Student: How does a binder cover exposed aromatic and aliphatic side chains when charged ones lie all around them? That is the problem at this site on an RNase H family protein from an uncultured Acetatifactor species.

The target is: MKAVSIYIDTSIKGPRRRDGACQYILSYHAANGKVADMGGRILREGATENQLALLGLEGALKHLREPCALCLYLECRHVASAIKGKWYEDWRYGGWMTAKGRPVSHAETWQSVAALLAAHEMEVRLEQEHPYREWLKLELWRRRKEEGF

The starting minibinder, our first reference, is: MSSSSRSRRKRTPAEEELYRLLKRATAGLTIGERGEVYKAVLENPDALGIDREVLEPVVEDLLEEDREEFQRRFAPDDDEDGEAARRFRRALSQ

Tutor: Every structure and effect we discuss is computed, not measured. Binder helices 3 and 4 cover the target's Y132, W135, L138 and W141, beside its charged E134 and R142. Binder R73 and A75 make backbone hydrogen bonds to target G39, and helix 5 lies against the target's strands.

Student: What do the binder mutations G32L, A75Q and S93N do?

Tutor: They are predicted to be deleterious. In the reference, G32 and S93 only graze target P131 and K2, while A75 bonds through its backbone. The variant has no reliable pose, so the cause is unclear.

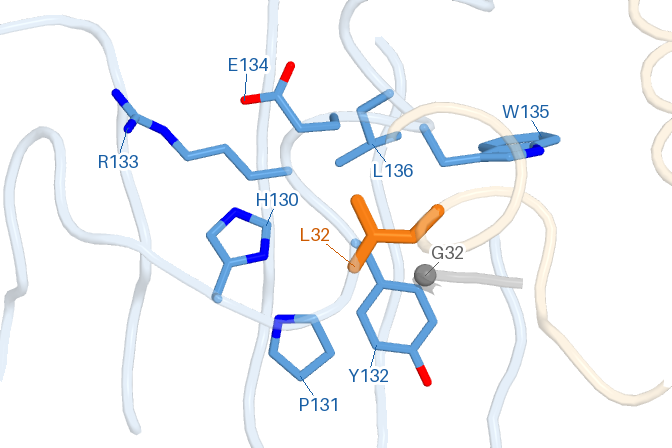
G32L on the earlier pose near target P131 and Y132, with the old side chain gray, the new orange and target residues blue. Each close-up shows one of several predicted models, with close polar atoms joined by dashes; only those that persist from model to model count as bonds in the text.

Student: And R67K, D77Y and L92R?

Tutor: This variant is also predicted to be deleterious. R67 originally sits near the like charges of target R142 and R143, D77 skims target R41, and L92 rests against target K2 and Y28. Their replacements cannot be placed with confidence.

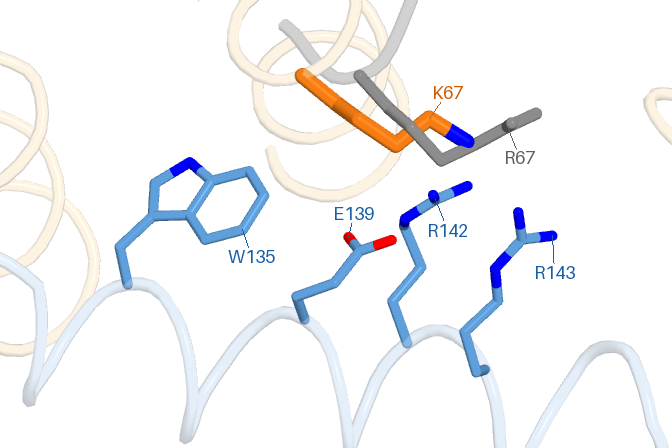
R67K with target W135, E139, R142 and R143.

Student: What about Y38I with L92A?

Tutor: The pair is predicted to be deleterious. Smaller side chains may cover target L138 and Y28 less well, though there is no dependable pose to confirm that.

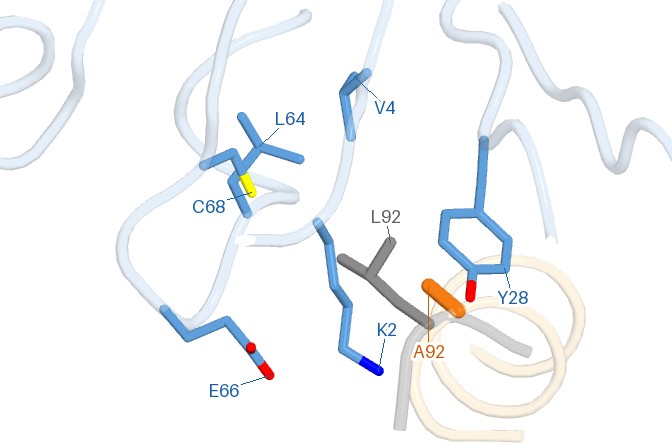
L92A with target K2, V4 and Y28.

Student: How do G32A, L63Q and L92D fare?

Tutor: They are predicted to be strongly deleterious. Binder L63 normally nestles against target W135, L138 and R142, where a polar amide plausibly fits poorly. The variant's placement is uncertain, and three mutations share the result.

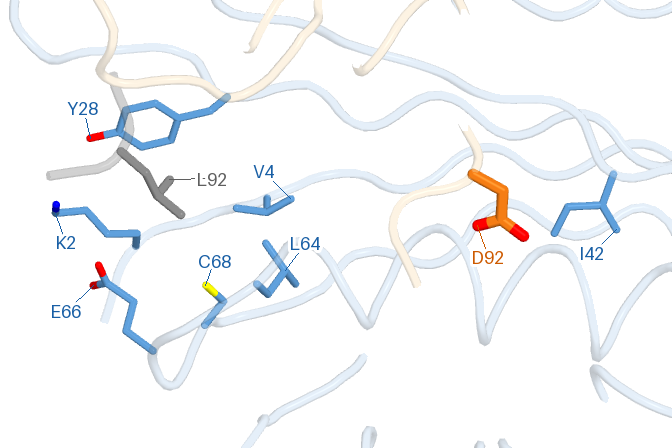
L92D on the earlier pose, near target K2, V4 and Y28.

Student: What happens with E60D and E64S?

Tutor: The effect is predicted to be neutral. Both shorter side chains lose their salt bridges, to target K145 and R142 respectively. Binder R67 gains one with target E139, which may compensate.

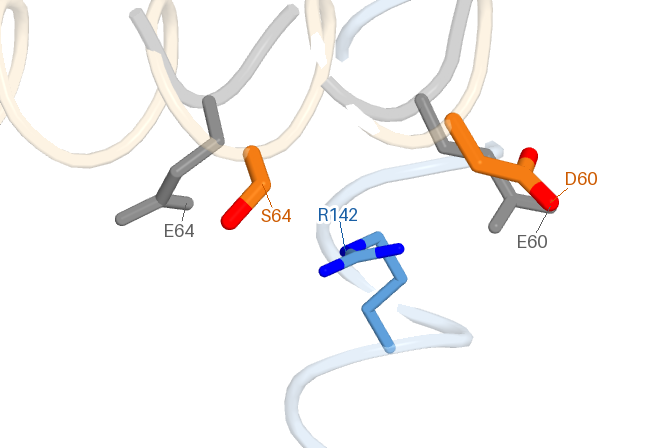
E60D and E64S near target R142, with the old binder laid onto the new pose.

Student: And E80D, F88R and L92Y?

Tutor: Together they are predicted to be neutral. The pose shifts and all three positions lose steady contact, including F88's broad packing across the target's strands. Binder F70 now meets target D37 and M38, perhaps offsetting the loss.

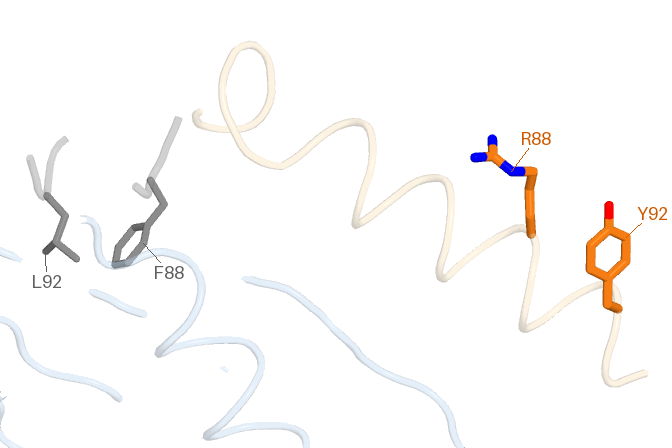
F88R and L92Y, with the old binder laid onto the new pose and no target residue near enough to draw.

Student: What about A91E with L92D?

Tutor: That is predicted to be neutral too. The binder shifts, position 92 leaves target K2 and Y28, and E91 brushes target R65. Since L92D is tolerated here, it probably does not explain the earlier large loss alone.

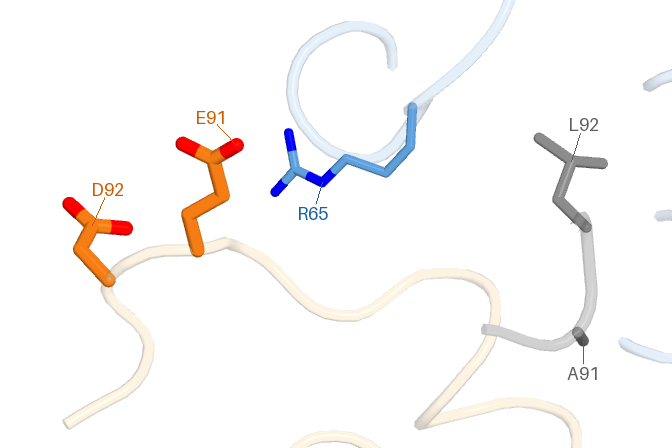
L92D and A91E with target R65, the old binder laid onto the new pose.

Student: What follows from K39N, F88L and Q94M?

Tutor: They are predicted to be deleterious. Asparagine cannot keep K39's salt bridge to target E134, and leucine offers less surface than F88, while Q94 has little contact to lose. Without a trustworthy pose, these remain possible reasons only.

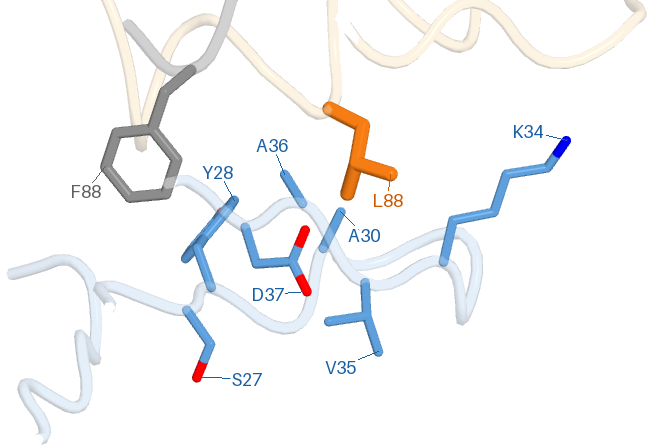
F88L on the earlier pose, near target Y28, A36 and D37.

Student: And G32P with E80P?

Tutor: This pair is predicted to be strongly beneficial, and becomes the reference. P32 lies against target P131 and Y132, where glycine hardly reached. P80 gives up glutamate's contact with target K62 and grazes H63. Elsewhere, binder L42 gains target L138. Added nonpolar contact and a stiffer backbone may both help, but neither proline is tested alone.

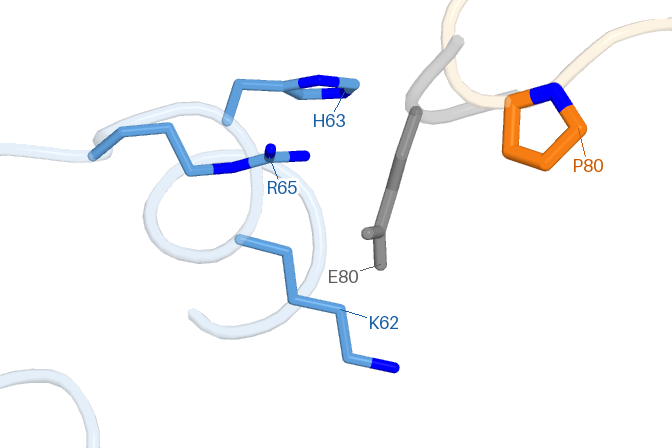
E80P with target K62, H63 and R65.

Student: From there, what do R67E, P76G and L92Y do?

Tutor: They are predicted to be deleterious. E67 pairs with target R41, R142 and R143 but faces the like charge of E139, arginine's former partner. G76 trades packing against target M38 for a backbone bond to G39, and Y92 broadens its contacts. However, binder L42 loses target L138, and binder D66 loses its hydrogen bond to target W135. The losses apparently outweigh the gains.

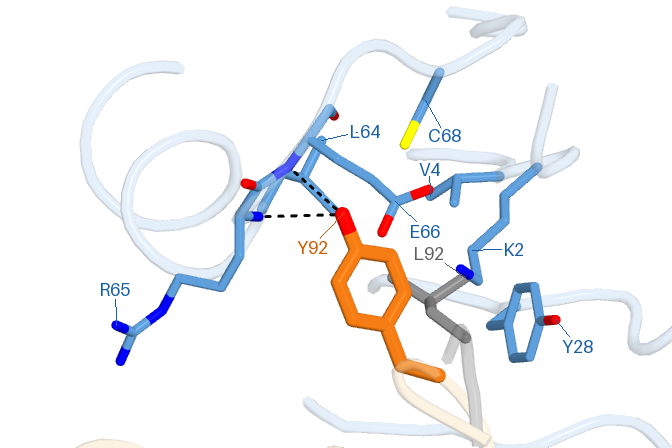
L92Y with target K2, Y28, L64, R65 and C68.

Student: How about L63R, R89K and L92G?

Tutor: The combination is predicted to be strongly deleterious. It removes leucines that cover target L138 and Y28, and alters the side chain beside target R65. No reliable pose emerges, but lost hydrophobic packing is a reasonable guess.

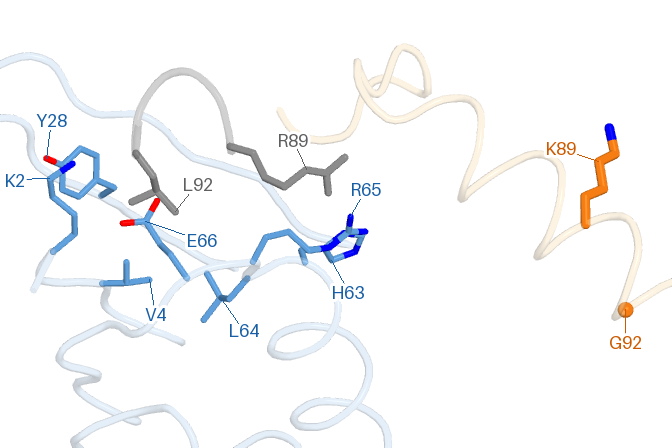
L92G and R89K on the earlier pose, near target K2, Y28 and R65.

Student: And I31L with L63G?

Tutor: These are predicted to be strongly deleterious as well. Position 31 loses target Y132 and W135, and position 63 loses target L138 and R142. Binder Y38 and L42 also leave L138, suggesting that this hydrophobic cluster works as a unit.

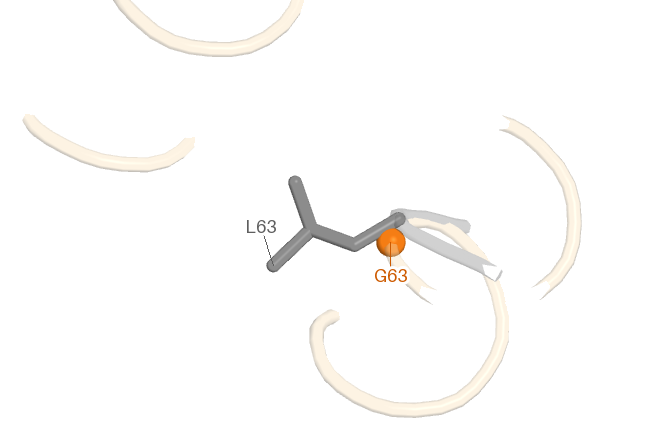
L63G, with the old binder laid onto the new pose and no target residue near enough to draw.

Student: What do E64D, D81E and A85N give?

Tutor: They are predicted to be beneficial, and all carry into the new reference. D64 keeps the salt bridge to target R142 but not R143, E81 keeps the one to target R65, and N85 touches target M38 and H63 less than alanine did. These contacts do not explain the gain.

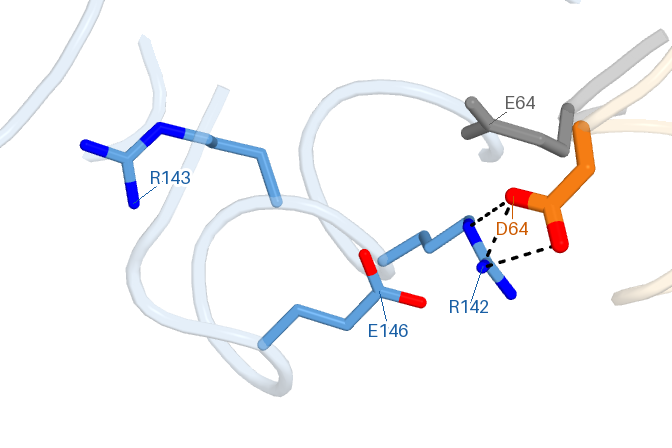
E64D with target R142, R143 and E146.

Student: What about E60M, D64E and N85S?

Tutor: This variant is predicted to be beneficial and takes over as the reference. Where E60 made a backbone hydrogen bond to target R142, M60 lies along target W141, R142 and K145. Methionine plausibly suits the ring and the carbon stems of those basic residues. The restored E64 leans on target R142, though near the like charge of E146, and S85 hydrogen bonds to target H63. The credit cannot be divided.

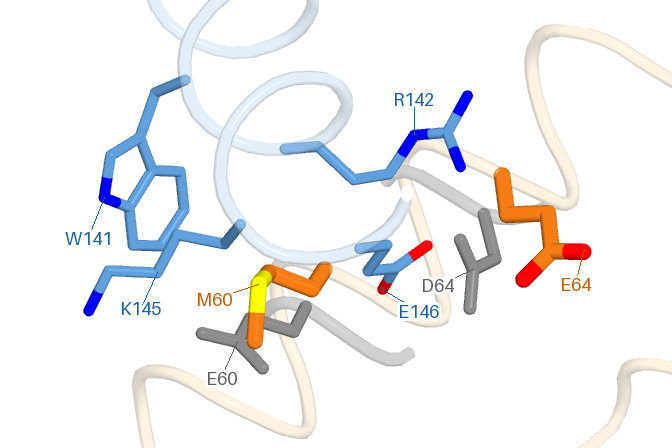
E60M and D64E with target W141, R142, K145 and E146.

Student: And L63Q, R67A and F88Y?

Tutor: They are predicted to be strongly deleterious. In the reference, L63 touches target W135, L138, W141 and R142, R67 bonds to target Q23 and E139, and F88 covers the strands. Disturbing them together may be too much, though the variant's pose is unresolved.

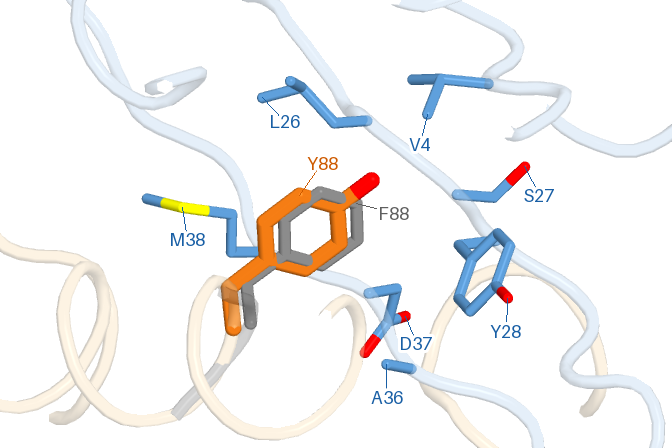
F88Y with target L26, Y28, A36 and M38.

Student: What happens with L63K, R67Y and R73I?

Tutor: The set is predicted to be deleterious. The pose shifts and K63 makes no lasting contact. Y67 hydrogen bonds to target E139 in place of a salt bridge, and I73 keeps the backbone bond to target G39 but loses the charge pairing with D37. Binder Y38 also leaves target L138, so the cluster again seems disrupted.

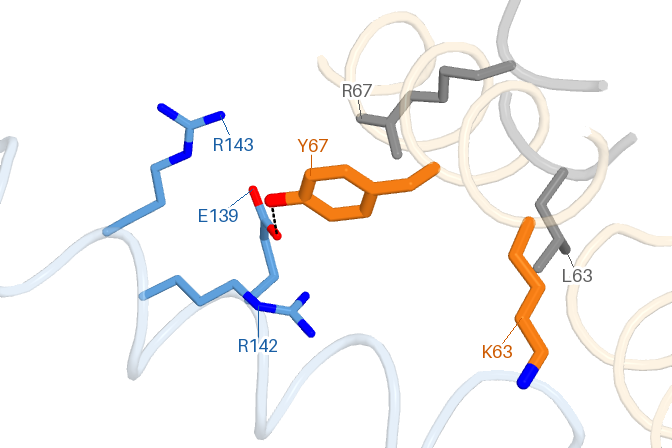
R67Y and L63K near target E139, R142 and R143, with the old binder laid onto the new pose.

Student: Which design is best overall?

Tutor: The one carrying G32P, E60M, E80P, D81E and A85S, which together are predicted to be strongly beneficial relative to the start, with a confidently modelled interface.

Its sequence is: MSSSSRSRRKRTPAEEELYRLLKRATAGLTIPERGEVYKAVLENPDALGIDREVLEPVVMDLLEEDREEFQRRFAPDDDPEGEASRRFRRALSQ

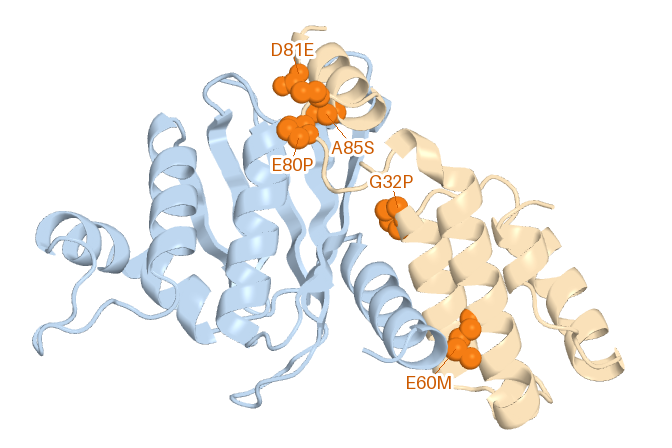
The final complex, with the target pale blue, the binder pale orange and side chains that differ from the start as orange spheres.

Student: So what does this target want from a binder?

Tutor: The predictions favor nonpolar cover from target P131 to W141, supplied by binder I31, P32, Y38, L42, M60 and L63. Around it, the favored design has polar partners: D66 for target W135, R67 for target E139, R73 for target D37, an acid at 81 for target R65, and S85 for target H63. It also keeps P80 in the loop and backbone hydrogen bonds to target G39. Binder F88 and L92 cover the strands, although shifted poses of the starting design tolerate their replacement.

The predictions disfavor polar, charged or glycine replacements for binder L63, and favor keeping R67. Every variant changing either fares worse, though always alongside other mutations. Extra salt bridges appear not to be worth loosening the hydrophobic cluster.